Engineer: Let's start with the surface the binder covers. The target is an esterase from Bacillota, and the patch is built from stretches of helix and the loops beside them. It mixes greasy side chains, asparagines and charges of both signs. The binder is a nanobody, numbered here sequentially along its chain.

Target sequence: MSEIIWNFYSYSLGRETTLRIYPPDSIEESTPLDCLNDYEIIIALHGLGGSSRQISSYTNIEYLASKFKCRVILPEANRSFFLNAKENFKDYIIDEIPKKLTTYFNIKNPDVKKWNIIGISMGGFGALNLANQSNIFSKSCGISSALDYDLLKNGTYEENFILEKEKYIEWPWDINNKPLNWKINKNVEFCLLCGNQDPFLKSNKEFLDVLKNSETNYKYFFEKGDHSWIYWNKAIIRAFKFIRELDIENINID

Starting nanobody sequence: QVQLVESGGGLVRTGGSLRLSCAASGSTDNIRFMKWYRQAPGLQREWIATIYSSGSTKYASSVEGRFTGSRENEETVYLYLNNLEPEDTAVYYCEVALLYTPDDYWGQGTQVTVSS

Computed backbone of the complex, before any changes:
Amino acid sequence: MSEIIWNFYSYSLGRETTLRIYPPDSIEESTPLDCLNDYEIIIALHGLGGSSRQISSYTNIEYLASKFKCRVILPEANRSFFLNAKENFKDYIIDEIPKKLTTYFNIKNPDVKKWNIIGISMGGFGALNLANQSNIFSKSCGISSALDYDLLKNGTYEENFILEKEKYIEWPWDINNKPLNWKINKNVEFCLLCGNQDPFLKSNKEFLDVLKNSETNYKYFFEKGDHSWIYWNKAIIRAFKFIRELDIENINID
Amino acid sequence: QVQLVESGGGLVRTGGSLRLSCAASGSTDNIRFMKWYRQAPGLQREWIATIYSSGSTKYASSVEGRFTGSRENEETVYLYLNNLEPEDTAVYYCEVALLYTPDDYWGQGTQVTVSS
């Protein structure tokens, strides 16, 4: 198993940033370098106040990359909700990162059905929203997706914490950026994963209704769990199974 | 900013064959795929084939084995209609999807009429 830490200047962000990358190396033996262009690619988006390191430290994502033959790409996005606001995080994720990976890693990308996006909490919002902003992704999976704008801004989810941190969050201010108003990209298959005790469950069920009324394919699995890394360790396995067209209800990886 | 022109439709007898063409022009960089749809009178538009930029193809079950899609170049695809039945009578539409925008681009369609 291997990890790549790539530090570079991002023209979309106008500053230096970091990508964390997990190649789909074999658990038992090295993957031949000439096979690196024939696997699924997953952009995995972190939550509010988190980082790529938090995902890699609190989940088995490096092992899952190897097990499921996926190149996992972990960008840093602060509290941006992956929007074009103070910094152009949308353009960074859906335009710059794919172009940089294609160019610098010699990824032959004429068949973009191998690109996918997943995310947790704020990253779930990002994964679902950005999949509607381009045709680069084949599958999008939101885990405990932060889809309730009012709950994030005014809610009891950590009321004092949110009020003190409001100035550091790039709120999704655009009325058209509300999930109920999104035009669903019919070319993307969506998956919704959420714990039944998660404060965002209601908004995820509402977004499920948006998907049901669209022309796209979708899957979902709502189960016992809350807004925690204990649940997300299980849900990330289901996300990888969704990407690989496996049964998302079966979390056995062996 | 992308224009699509379908052609090759016409009148054909049951069991006959046609070749449809779809040509994209304008800002055609970064095509992800081109799709074929059809719409019979009074019915909803039905997806029938997808031709990816790689040249790989997918078909609806209703036409698999009879219809074949191919890519001539980055902007032009064909749909070969074989063993045509009266139920295949429809306007056939082409759609193109570009990588970096979710916008839909459609042609005006070409009429296929299958007589018994």

Where does the nanobody touch that patch?

Analyst: Mostly through CDR1 and CDR3. In CDR1, R32 packs on the target's V112 and N135, F33 packs on N187, and K35 H-bonds to N187 while sitting close to K186, a like charge. In CDR3, E95 and D104 both form salt bridges with the target's K186. L99 packs on V112 and I136, Y100 on D95 and K99, and P102 on Q133. The backbones of L98, L99 and T101 H-bond to N135. CDR2 adds S54 against D111. All of this, structures and binding effects alike, is scored by computer models and not measured in a lab.

Engineer: Take Y100H first. The tyrosine lies in CDR3 against the target's D95 and K99. What does histidine do there?

Analyst: It is predicted to weaken binding greatly, so the template stays as it is. The modelled complex is too uncertain to read new contacts. Histidine keeps an aromatic ring, but a smaller and more polar one, which probably covers D95 and K99 less well.

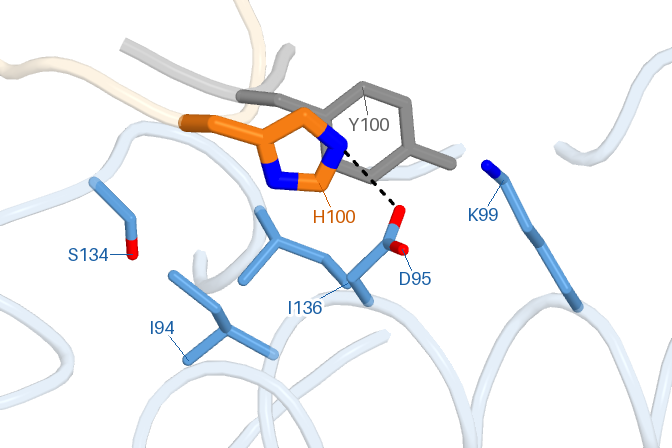
Close-up of Y100H with the old side chain in gray, the new one in orange and the target's I94, D95, K99, S134 and I136 in blue. These views use one predicted model apiece and draw its polar contacts as dashes; the text follows the consensus of the predictions, so the two can differ.

Engineer: Next is K35T/E95W. K35 H-bonds to the target's N187 with K186 nearby, and E95 holds a salt bridge with that same K186.

Analyst: Computed binding goes down sharply, and the template is kept. No reliable contacts can be read for T35 or W95. The likeliest cost is at position 95, where a negative charge facing the target's lysine gives way to a neutral side chain, but the pair was not tested apart.

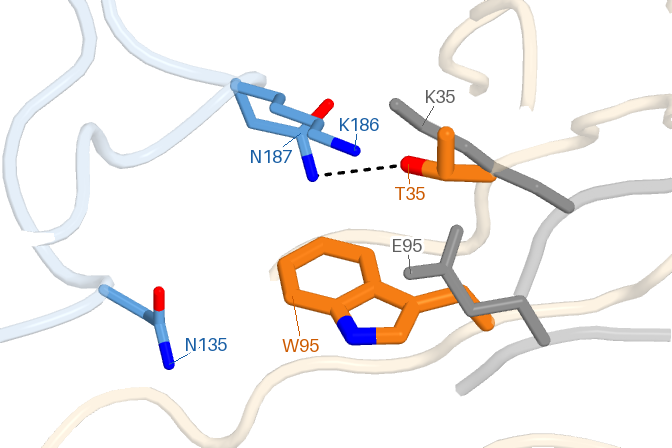
Close-up of E95W and K35T, with the target's N135, K186 and N187.

Engineer: What about D29S/Y52F/D104Y? D29 and Y52 have no steady contact with the target, while D104 is the other salt-bridge partner of K186.

Analyst: Predicted affinity decreases, though less drastically than in the two designs before, and the template doesn't change. The new pose is uncertain. D104Y removes a charge that pairs with the target's K186, which may explain the loss, but the other two mutations can't be ruled out.

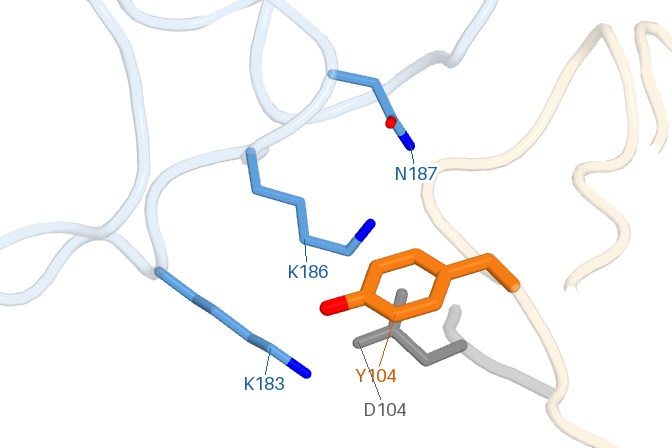
Close-up of D104Y, with the target's K183, K186 and N187.

Engineer: S54V/L99E/D104S touches three contact positions. S54 packs on the target's D111, L99 sits on V112 and I136 while its backbone bonds to N135 and I136, and D104 pairs with K186.

Analyst: The design is predicted to diminish binding by a wide margin, and it isn't carried forward. The model gives no dependable contacts for it. One plausible reason is that L99E puts a charge against the greasy V112 and I136, although the three effects can't be separated.

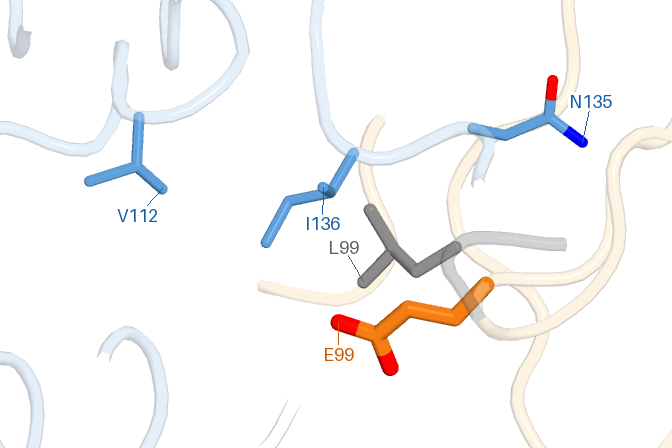
Close-up of L99E, with the target's V112, N135 and I136.

Engineer: Then F33N/L99Q/T101N. F33 packs on the target's N187, L99 is as before, and T101 gives a backbone H-bond to N135.

Analyst: Again predicted binding is much reduced, and the template holds. Where the new side chains settle is unclear. Two greasy side chains become polar amides here, so lost packing is a reasonable guess, with no way to say which position matters most.

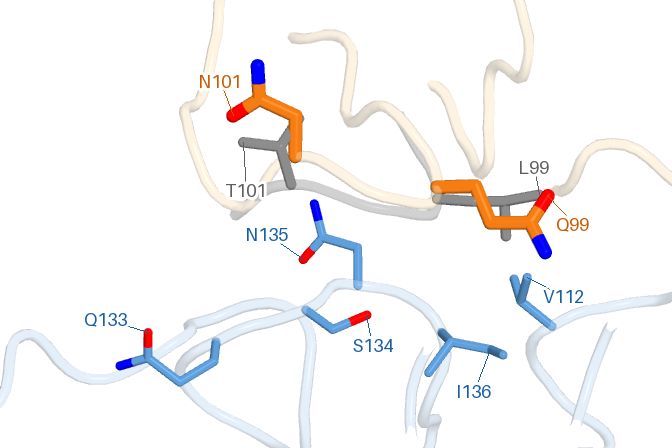
Close-up of L99Q and T101N, with the target's V112, Q133, S134, N135 and I136.

Engineer: F33Y is gentler. It keeps the aromatic ring that packs on the target's N187 and adds a hydroxyl. Is that tolerated?

Analyst: Not according to the model: predicted binding is reduced, and F33 stays in the template. The pose is too loose to show what Y33 touches. Since this mutation is alone, the loss belongs to it. The added polar group may suit this packed spot poorly.

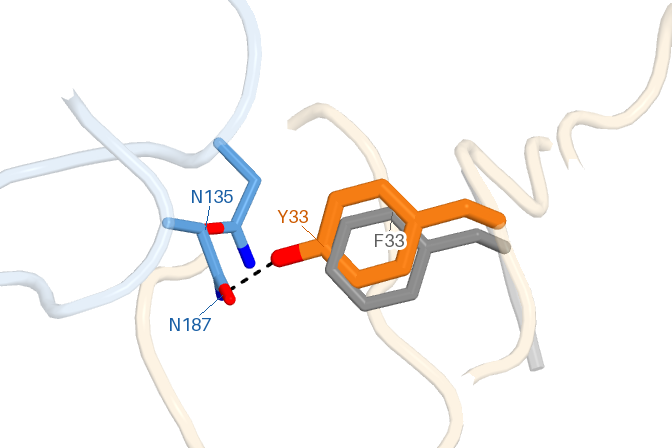
Close-up of F33Y, with the target's N135 and N187.

Engineer: Now A97N/L98S, side by side in CDR3. A97 makes only slight contact with the target's N135 and N187, and L98 H-bonds to N135 through its backbone.

Analyst: Predicted affinity falls steeply, so neither mutation is kept. No new contacts can be trusted. The old ones don't explain the size of the drop, because serine has a backbone too and could in principle make the same bond.

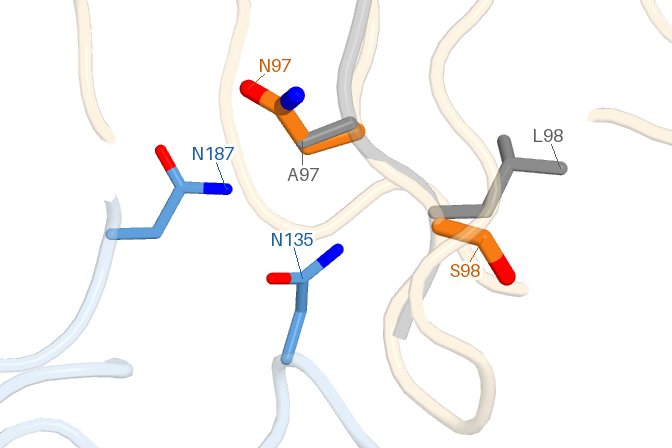
Close-up of L98S and A97N, with the target's N135 and N187.

Engineer: The same stretch comes back in M34F/A97G/L98F. M34 has no steady contact with the target, and the other two are as you just described.

Analyst: Predicted binding is essentially unchanged, and the template is retained. This time the contacts can be read. F98 keeps the backbone H-bond to the target's N135, and G97 still grazes N135. R32 gains contact with D111 but loses its H-bond to S138, while L99 no longer packs on V112. Gains and losses may roughly cancel.

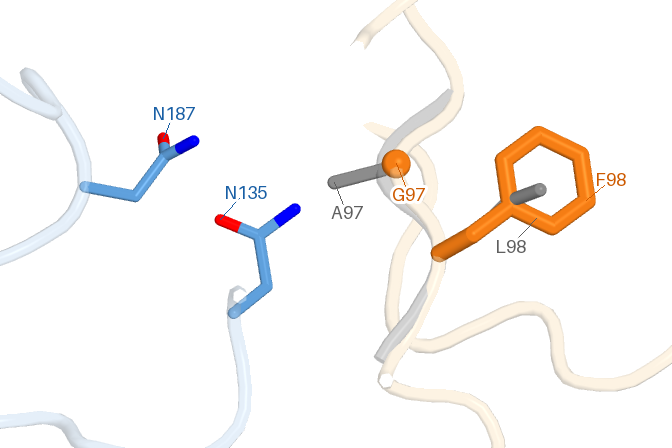
Close-up of L98F and A97G, with the target's N135 and N187.

Engineer: R32K is a single mutation in CDR1. The arginine packs on the target's V112 and N135, and its side chain H-bonds to the backbone of N135 and to S138.

Analyst: Predicted binding is improved, and K32 enters the template. Lysine keeps the packing and the bond to the backbone of N135 but gives up the one to S138. The contact list therefore shows a loss and no gain, and it doesn't explain the improvement.

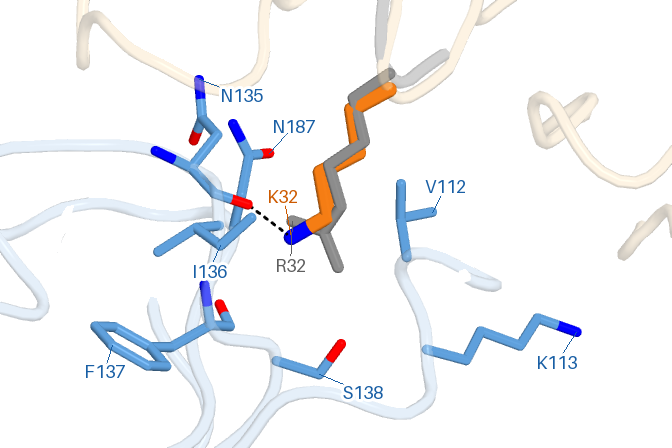
Close-up of R32K, with the target's V112, K113, N135, I136, F137, S138 and N187.

Engineer: On that template comes K58E/L98F. K58, in CDR2, only brushes the target's K113, and L98 has its backbone bond to N135.

Analyst: This design is predicted to boost binding, and both mutations are carried forward. E58 forms a salt bridge with the target's K113, where two positive charges used to sit near each other. F98 keeps its backbone H-bond, and the framework residue Y37 gains an H-bond to K186. The charge swap is an appealing explanation, but L98F came with it, so the credit is shared.

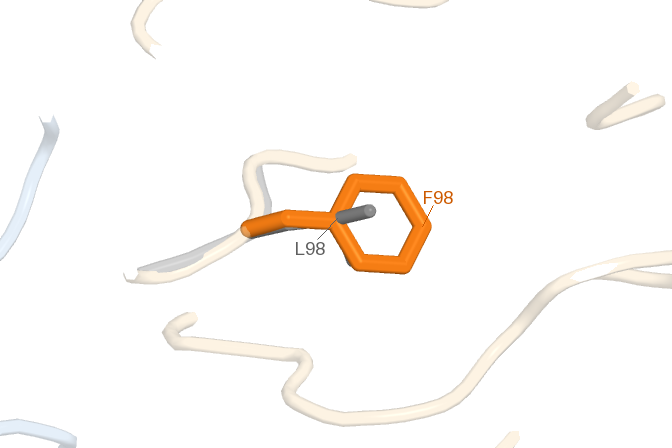
Close-up of L98F, where no target residue is close enough to be drawn.

Engineer: Next, S53R/T101S/P102G. S53 H-bonds to the target's D111, T101 bonds to N135 through its backbone, and P102 packs on Q133 and S134.

Analyst: Computed binding drops heavily, and the template stands. The interface isn't predicted clearly enough to describe. P102G removes a side chain that packs on the target, which could contribute. R53 would bring a positive charge towards the acidic D111, so charge alone doesn't account for the result.

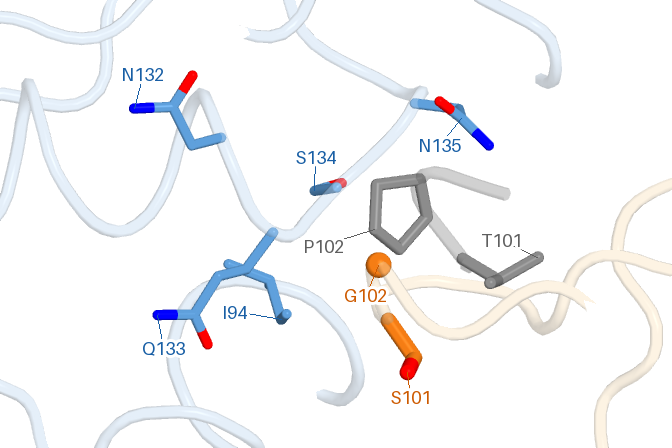
Close-up of P102G and T101S, with the target's I94, N132, Q133, S134 and N135.

Engineer: S56R, alone, is also in CDR2. The serine has no steady contact in this template. Could a longer side chain find one?

Analyst: It reaches the target, yet it is predicted to weaken binding, and S56 stays. R56 lands close to the target's K113, a like charge. Y52 stops packing on K113, and Y100 stops packing on D95. Repulsion between the two positive side chains is the likely cause.

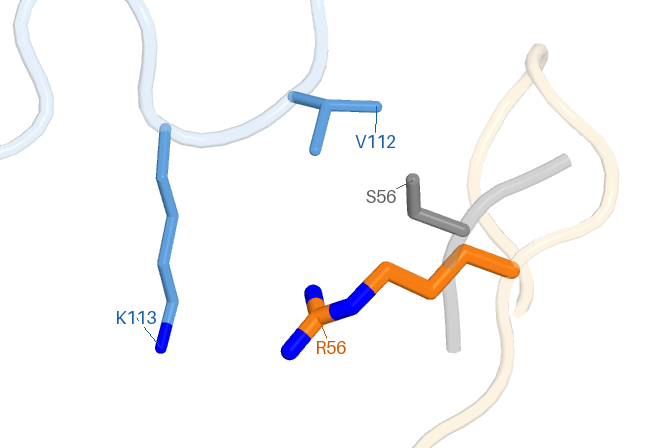
Close-up of S56R, with the target's V112 and K113.

Engineer: Now K32S/S53T/L99Y. K32 H-bonds to the backbone of the target's N135 and I136, S53 H-bonds to D111, and L99 packs on D111 and I136 with backbone bonds to N135 and I136.

Analyst: Predicted affinity increases, and all three join the template. S32 still bonds to the backbone of N135. T53 keeps its bond to D111 and adds one from its own backbone. Y99 still packs on I136 and keeps its backbone bonding with N135. S54 and S56 now H-bond to D111 as well, and F33 packs on N135. The fuller H-bonding around D111 may be what helps, but no single mutation can claim it.

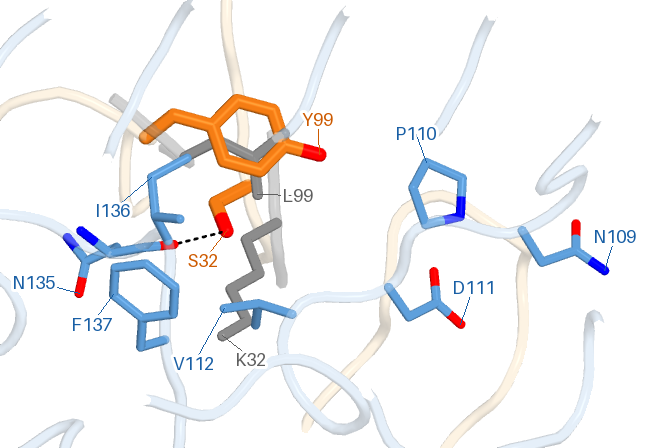
Close-up of L99Y and K32S, with the target's N109, P110, D111, V112, N135, I136 and F137.

Engineer: S56R returns in S56R/Y99L/D104E. S56 now H-bonds to the target's D111 and K113, Y99 packs on I136 and bonds to N135 through its backbone, and D104 pairs with K186.

Analyst: Predicted binding is reduced, and the template keeps all three original residues. E104 preserves the salt bridge with K186, and L99 preserves the listed contacts of Y99. R56 packs on K113 but has lost the H-bonds that S56 made. That loss, with a positive charge beside a lysine, fits the result.

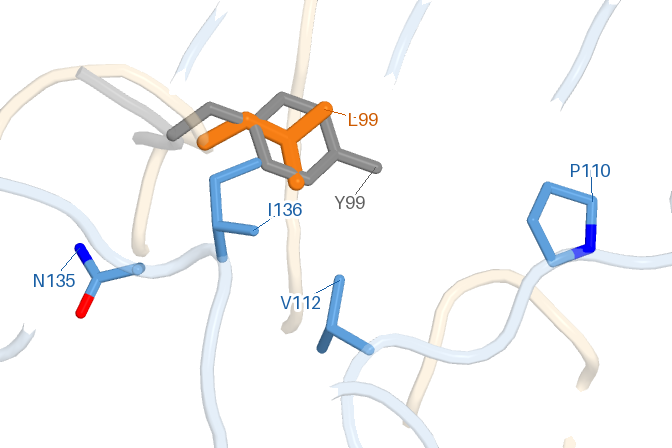
Close-up of Y99L, with the target's P110, V112, N135 and I136.

Engineer: And Y52E/T53H/Y99Q? Y52 packs on the target's D111, V112 and K113, T53 H-bonds to D111 through both side chain and backbone, and Y99 is as before.

Analyst: Predicted binding collapses, and nothing is carried over. The contacts of the new residues can't be resolved. Y52E swaps an aromatic packing surface for a negative charge near the acidic D111, which is one likely source of trouble among three.

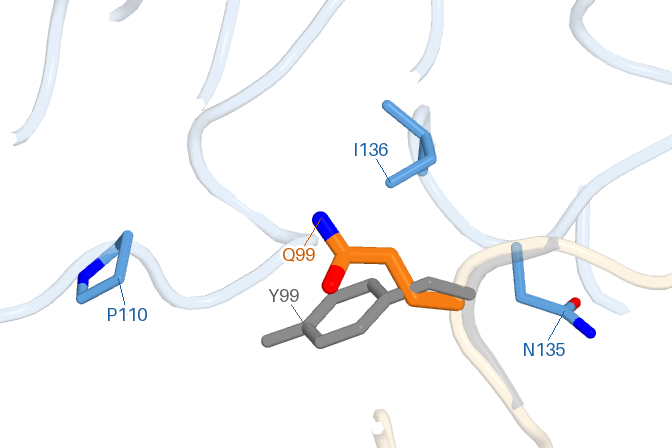
Close-up of Y99Q, laid onto the earlier design's pose, with the target's P110, N135 and I136.

Engineer: S56R/Y99L leaves D104 alone. The old contacts are the ones you gave for S56 and Y99.

Analyst: It is predicted to weaken binding severely, more than when D104E was present, and the template remains. R56 now makes a salt bridge with the target's D111, and L99 repeats the contacts of Y99. The visible contacts look respectable, so they don't explain the scale of the loss.

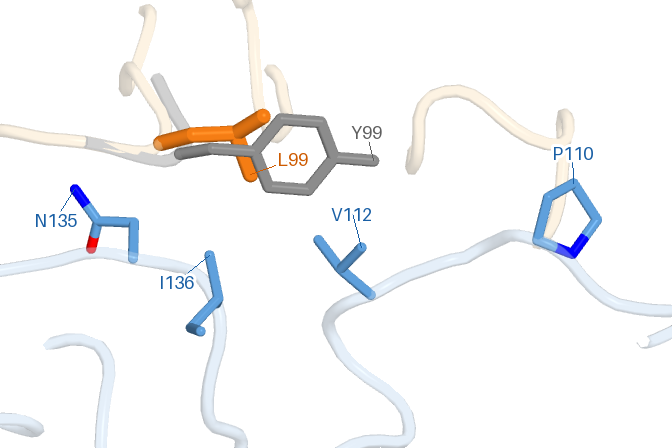
Close-up of Y99L, with the target's P110, V112, N135 and I136.

Engineer: Last, Y99L/D104T. Y99 packs on the target's I136, and D104 holds its salt bridge with K186.

Analyst: Computed binding goes down by a large amount, and the template is untouched. The new pose is not well defined. Threonine has no charge to offer K186, a probable part of the loss, though Y99L may add to it.

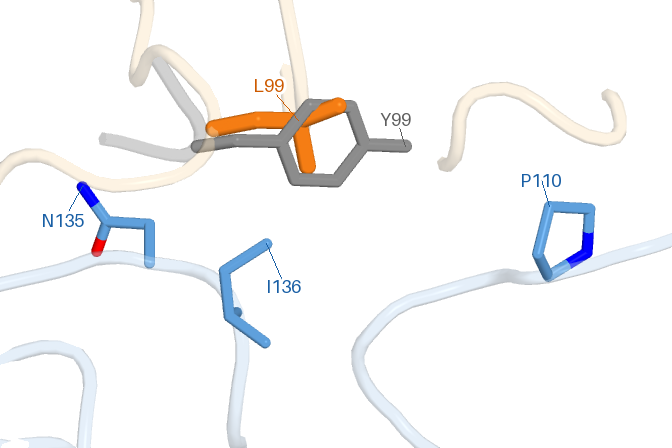
Close-up of Y99L, laid onto the earlier design's pose, with the target's P110, N135 and I136.

Engineer: So which design stands at the end, and how does it differ from the start?

Analyst: The one that took in K32S/S53T/L99Y. Relative to the start it carries R32S/S53T/K58E/L98F/L99Y, and its predicted binding is far better.

Final nanobody sequence: QVQLVESGGGLVRTGGSLRLSCAASGSTDNISFMKWYRQAPGLQREWIATIYTSGSTEYASSVEGRFTGSRENEETVYLYLNNLEPEDTAVYYCEVAFYYTPDDYWGQGTQVTVSS

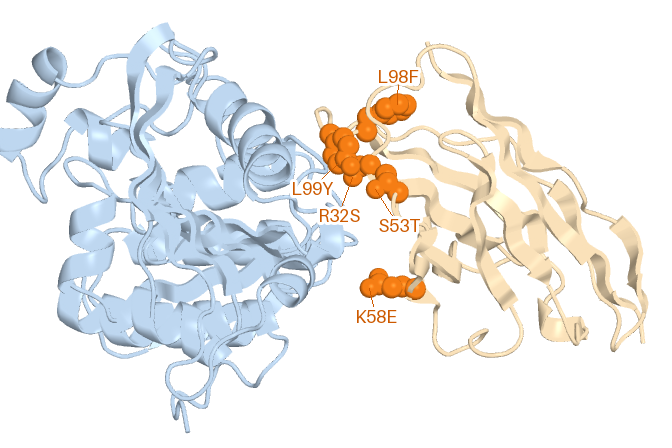
The whole final complex, with the target in pale blue, the binder in pale orange and the side chains that differ from the start as orange spheres.

Engineer: What does this target want from a binder?

Analyst: The predictions favor negative charge facing the target's K186. E95 and D104 supply it, and the designs that removed either one all scored worse. Glutamate at 104 keeps the salt bridge, but it was only tried alongside other mutations.

Around D111, they favor small H-bonding side chains: T53, S54 and S56. Arginine at 56 lost ground every time, once on its own, even when it paired with D111. Y52 beside them offers aromatic packing, and both designs that changed it fell.

In CDR3, position 99 seems to want a side chain that can pack on I136. Tyrosine came in with an improved design, and designs with glutamate or glutamine there did badly, always in company. Y100 should stay tyrosine, since histidine alone cost a lot. P102 is best left packing on Q133. F98 is acceptable, while serine there, paired with A97N, was not.

In CDR1, F33 should remain phenylalanine, as even tyrosine scored worse. Position 32 is more forgiving: lysine alone improved on arginine, and serine came in with a further gain. E58 is a sensible answer to K113, but its salt bridge isn't among the final design's confident contacts, so hold that lesson loosely.

Above all, avoid placing positive charge beside K113, taking negative charge away from K186, or putting polar or charged groups where the binder packs on I136.